# Shaping a minibinder against a nitronate monooxygenase domain

A phenylalanine, its aromatic ring projecting from a helix, lay among the strands, loops and helices of the binding site. The target was a nitronate monooxygenase domain-containing protein from commelinid plants, possibly a single domain of it, and the binder had 67 residues.

Target sequence: MNHIEVLKAVRLRSNCSSGILDGFLLQDGLISLLPRVVDLVSDCDITVIAAGGIVDARGYVAALILGAHGVCLGTRFLATHESFAHPYYKQKLLEYNETNYTNVFGRSRWPGAPHRVLRTPFYTEWRHFPDDENEENQPVIGHSVIHGVPKEIHRFAGTIPNATTTGDLDCMVMYAGEGVGMIKEILPAAEVLRKLIEEAQQIIQQKFSHV

Starting binder: MKFKRRFFGFISEDGSFFVFNLRKEMAKKFIKKEKIKTEEELSKKFKEYLKKAFGNGVVVEEELKNS

All structures and binding effects here were computed, and only experiments could confirm them.

In the starting model, binder F7, I11, V60 and E62 lay against a helical stretch of the target spanning A189 to I197. Each variant was compared with the parent sequence, meaning the best design up to that point.

## 1. F17→I and R23→S

With F17→I and R23→S, predicted binding weakened. Binder F17, in the second strand, had grazed target C72, and the loop residue R23 had grazed target G67. The variant could not be placed reliably on the target, so the contacts explained little and neither change could be singled out. Both were discarded.

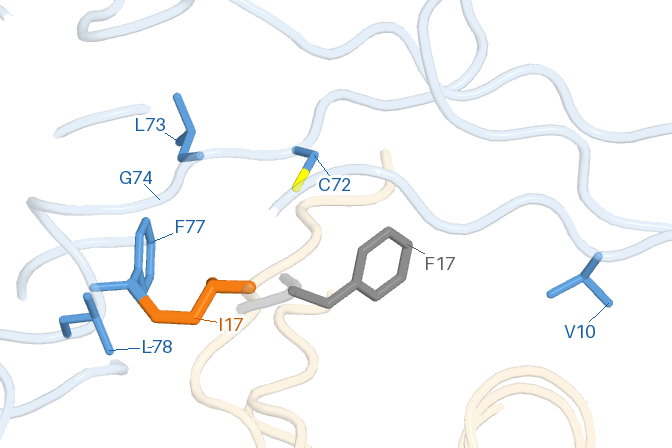
F17→I is shown near target C72, L73 and F77, with the old side chain gray, the new one orange and target residues blue. Here and below, any dashes link polar atoms that lie close in one sampled model; the description keeps to bonds found in a majority of the models.

## 2. E13→D

In the E13→D variant, the modelled interaction was about as strong as the parent's. Binder E13 had reached from its loop to form a hydrogen bond with target H147, whereas the shorter aspartate only brushed target F84. That bond therefore seemed to contribute little. The parent was retained.

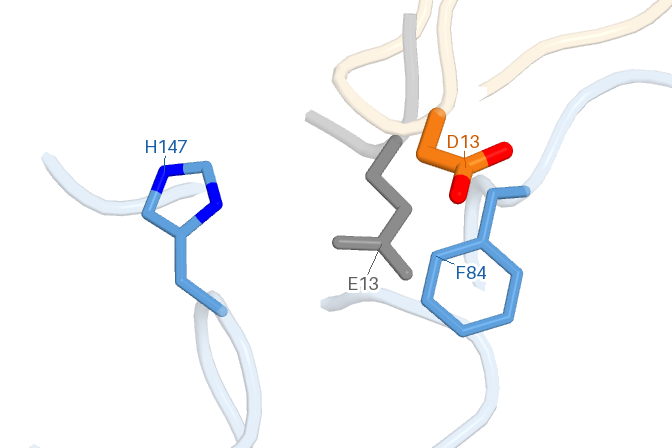
E13→D is shown with target F84 and H147.

## 3. F7→V, M26→R and E62→Y

With F7→V, M26→R and E62→Y in place, the binder was predicted to outbind its parent. In the third strand, Y62 gave up the glutamate's contact with target A190, kept L193 and R194, and added I197 and E198, donating a hydrogen bond to the latter. Tyrosine suits such a mixed surface, with a ring for the nonpolar parts and a hydroxyl for the acid.

In the first strand, the smaller V7 kept target I197 but lost L193. On the first helix, R26 preserved methionine's contact with target H69 and added a salt bridge to D45 and hydrogen bonds to T47 and the I46 backbone. The credit could not be divided, and all three changes entered the parent sequence.

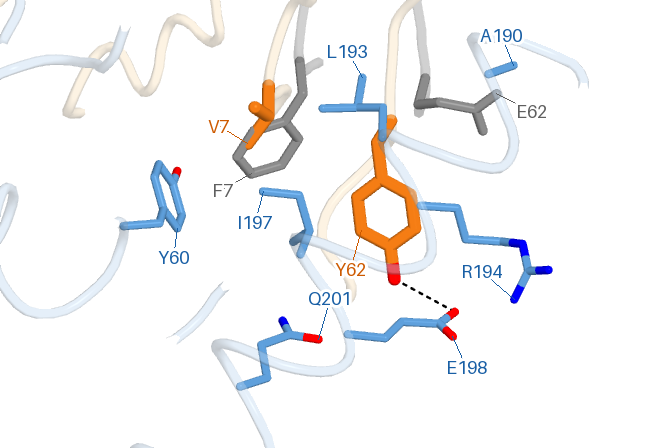
E62→Y and F7→V are shown with target L193, R194, I197 and E198.

## 4. F8→M, E13→H and F17→L

For the variant with F8→M, E13→H and F17→L, the computed interface bound far worse. In the parent, binder F8 had skimmed target L193, and E13 had skimmed F84 and H147. Binder F17 had rested against target L73, F77 and L193, with a backbone hydrogen bond to L73. No dependable binding arrangement emerged for the variant, leaving the cause unresolved, and it was dropped.

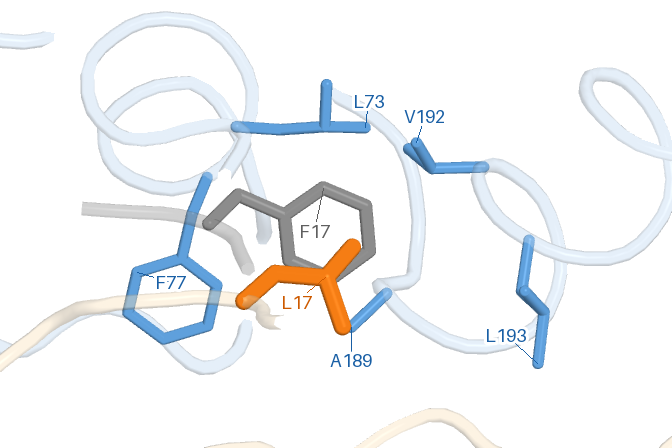
F17→L is shown with target L73, F77 and L193.

## 5. F17→S

F17→S was tried alone, and binding rose sharply in the model. Of the phenylalanine's partners, serine kept only target F77, and the binder shifted. Binder I11 and V19 now met target F77, and F20 moved from target I49 to T47, while V19 lost side-chain contact with V71 and N21 lost its hydrogen bond to Y60.

Removing the large nonpolar ring probably let neighboring binder residues settle around target F77. This variant became the parent.

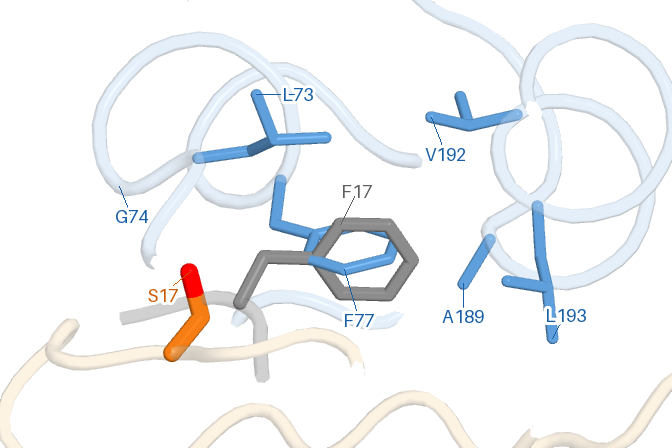
F17→S is shown with target L73, F77 and L193.

## 6. G9→A and S16→N

With G9→A and S16→N, predicted binding improved. Binder G9, in the first strand, had scarcely reached target F77 and L193, but alanine's methyl group sat against both. N16 lightly touched target N15 and S17, where serine had had no stable partner, and binder D14 gained a hydrogen bond to target H147. Filling a small hydrophobic gap was a plausible explanation, although A9 was not tested alone. Both changes were carried forward.

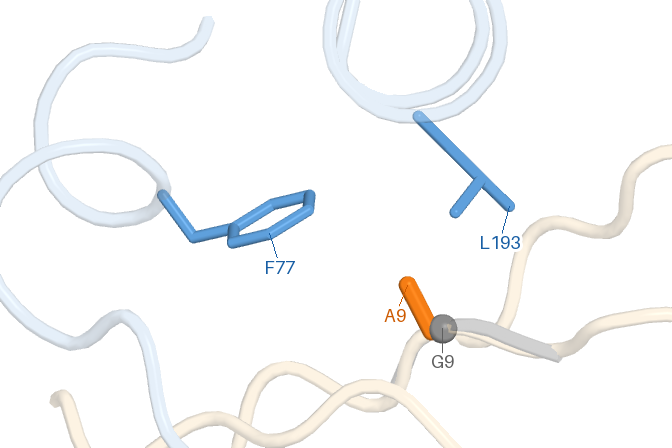
G9→A is shown with target F77 and L193.

## 7. N21→H, K33→R and V58→T

In the variant with N21→H, K33→R and V58→T, modelled binding was weaker than the parent's. Binder H21 kept the backbone hydrogen bond to target H69, and T58 stayed against target E82. R33 formed a salt bridge with target D45, whereas lysine had only grazed M1. These contacts did not account for the decline, and the changes were set aside.

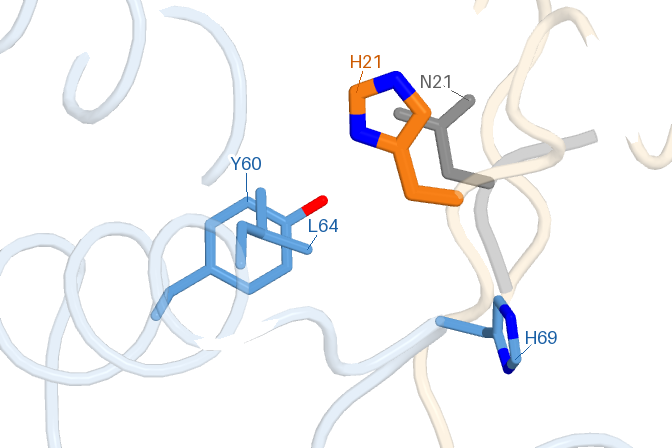
N21→H is shown with target Y60, L64 and H69.

## 8. A53→N

With A53→N in place, the binder was predicted to match its parent. Neither residue at this position in the second helix made lasting contact with the target, which probably explained the indifference. Alanine was kept.

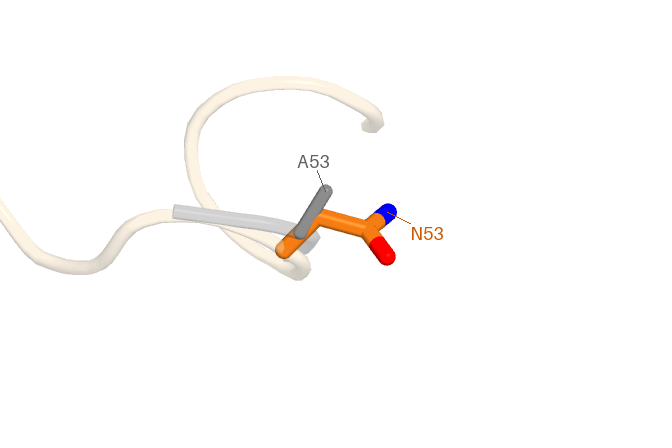
A53→N is shown with no target residue close enough to be drawn.

## 9. S17→T and E61→F

For the variant with S17→T and E61→F, the computed interface bound much worse. Binder S17 had formed a hydrogen bond to the target L73 backbone and touched F77; T17 still touched F77 and bonded to L73 through its own backbone. F61, like the glutamate, only skimmed target L193.

The binder shifted, and its F20 left target T47 and H69 for I49. Threonine's extra methyl may have disturbed the fit, but F61 could also have been responsible. Neither was kept.

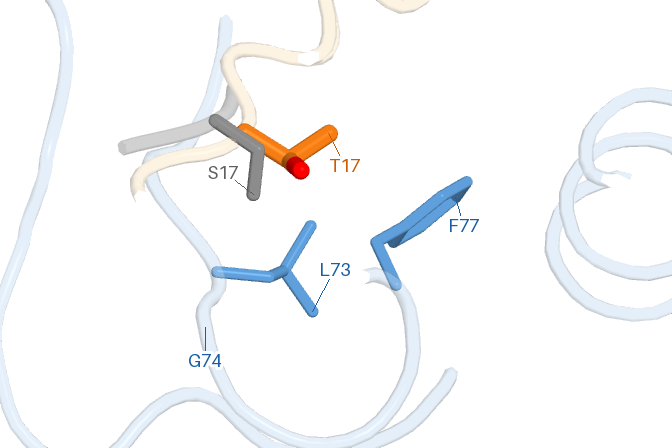
S17→T is shown with target L73, G74 and F77.

## 10. F20→Q, N21→H and A53→E

When F20→Q, N21→H and A53→E were tried, binding held steady in the model. Binder F20 had lain against target T47 and H69, which glutamine only brushed. H21 kept the backbone bond to H69, gained a hydrogen bond to target Y60 and touched L64. E53 had no stable partner, while binder R23 gained a salt bridge to target D45. Gains and losses may have cancelled, and the parent stayed.

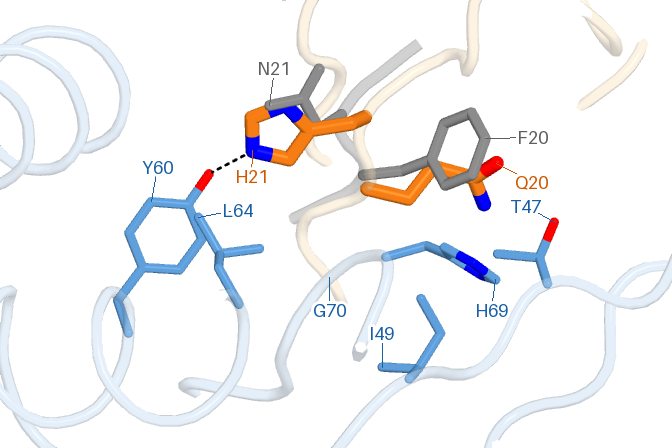
F20→Q and N21→H are shown with target T47, Y60, L64 and H69.

## 11. F20→I and K33→R

With F20→I and K33→R, predicted binding was essentially unchanged. Binder I20 kept target T47 and exchanged H69 for I49, suggesting that this patch did not require an aromatic ring. R33 merely grazed target H3 instead of M1. Neither change was adopted.

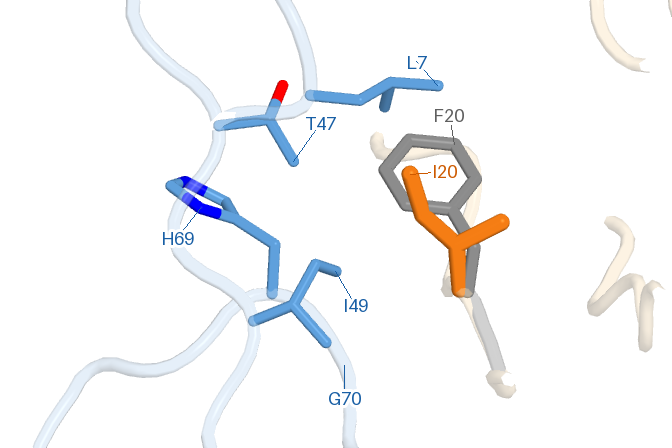
F20→I is shown with target T47, I49 and H69.

## 12. E13→R and V19→A

In the variant with E13→R and V19→A, modelled binding was far weaker than the parent's. Binder R13 touched target F84, as glutamate had. V19, in the second strand, had nestled among target Y60, F77, L193 and L196; alanine lost them all, keeping only the backbone hydrogen bond to V71. Binder F18 also lost target C72, and F20 lost H69.

An underfilled hydrophobic pocket was the likelier cause, although the charge reversal could have contributed. The variant was discarded.

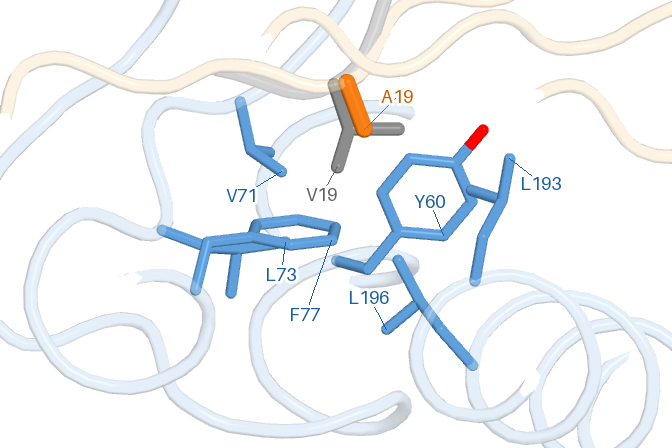
V19→A is shown with target Y60, V71, F77, L193 and L196.

## 13. F20→I, K33→R and V58→T

With F20→I, K33→R and V58→T in place, the binder was predicted to perform much like its parent. Binder I20 kept target T47 but lost H69, R33 found no stable partner, and T58 met target E82 as the similarly shaped valine had. Comparison with variant 11 suggested that V58→T mattered little here. The parent was retained.

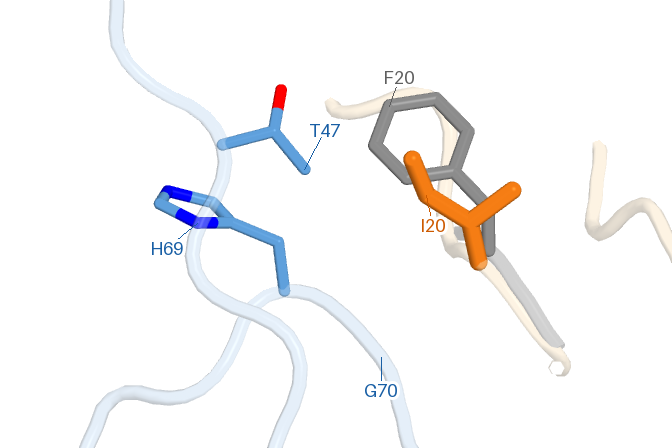
F20→I is shown with target T47, H69 and G70.

## 14. F54→L

For the F54→L variant, the computed interface bound worse. Binder F54, in the second helix, had made no lasting target contact, and leucine only brushed target I4. The contacts offered no explanation, though the ring may have supported the binder's own fold. Phenylalanine stayed.

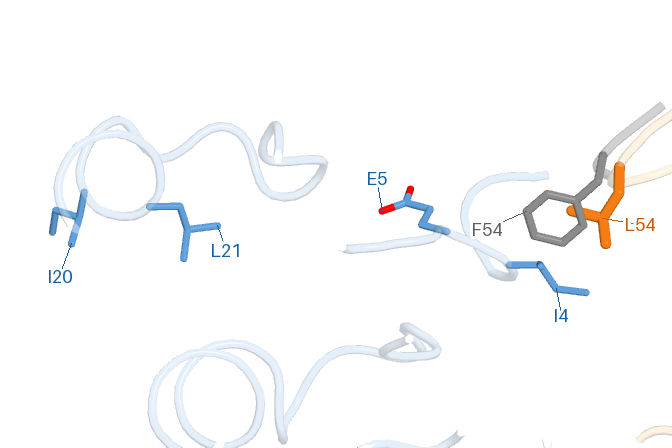
F54→L is shown with target I4, E5, I20 and L21.

## 15. S17→H, F20→Y and N56→K

When S17→H, F20→Y and N56→K were tried, binding stayed level in the model. Binder H17 formed a backbone hydrogen bond with target L73 and extended serine's F77 contact to G74 and L78. Y20 kept target T47 but lost H69, and loop position 56 still had no stable partner. Since histidine was accommodated, small size alone could not explain the preference at position 17; polarity may also have mattered. The parent was retained.

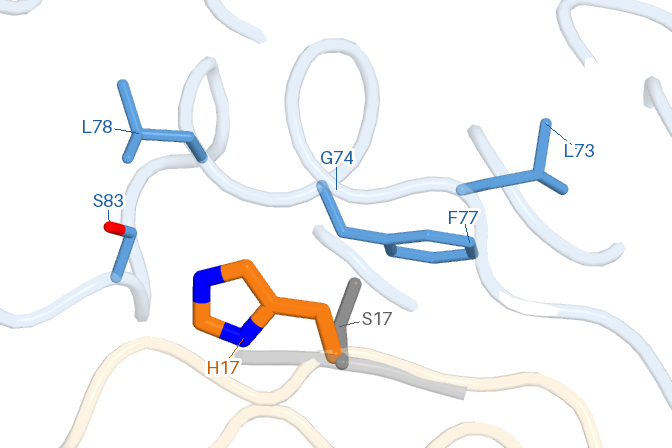
S17→H is shown with target L73, G74, F77 and L78.

## What the target favored

Variant 6 was the best design overall, with a confidently modelled interface and far better predicted binding than the start. It carried F7→V, G9→A, S16→N, F17→S, M26→R and E62→Y.

Final binder: MKFKRRVFAFISEDGNSFVFNLRKERAKKFIKKEKIKTEEELSKKFKEYLKKAFGNGVVVEYELKNS

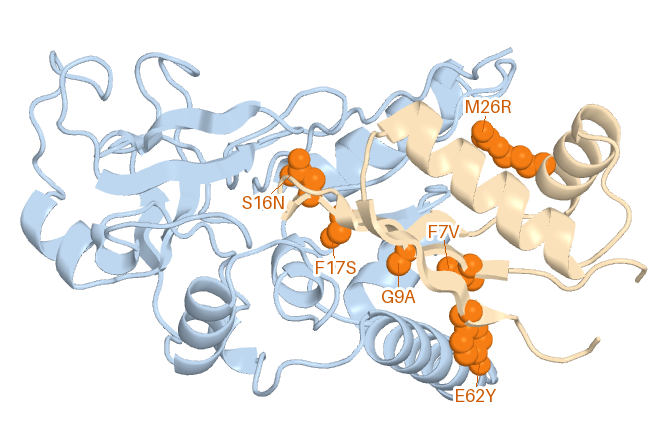
The whole final complex is shown with the target pale blue, the binder pale orange and side chains that differ from the start as orange spheres.

The predictions favored a binder strand paired with the target backbone at H69 and V71, with compact nonpolar side chains covering the surface around target F77 and L193. Binder A9, I11, V19 and V60 supplied that cover. Position 17 did best with serine, the only change that gave a gain on its own, and appeared to tolerate histidine. At the margins, the favored combination included tyrosine at binder 62, against target L193, R194, I197 and E198, and arginine at 26, beside target T47. Binder positions 20 and 53 accepted varied side chains.

The models argued against restoring phenylalanine at binder 17 or replacing it with leucine at 54. They also cautioned against shrinking V19 and against isoleucine, leucine or threonine at 17, although those changes were only tested alongside others.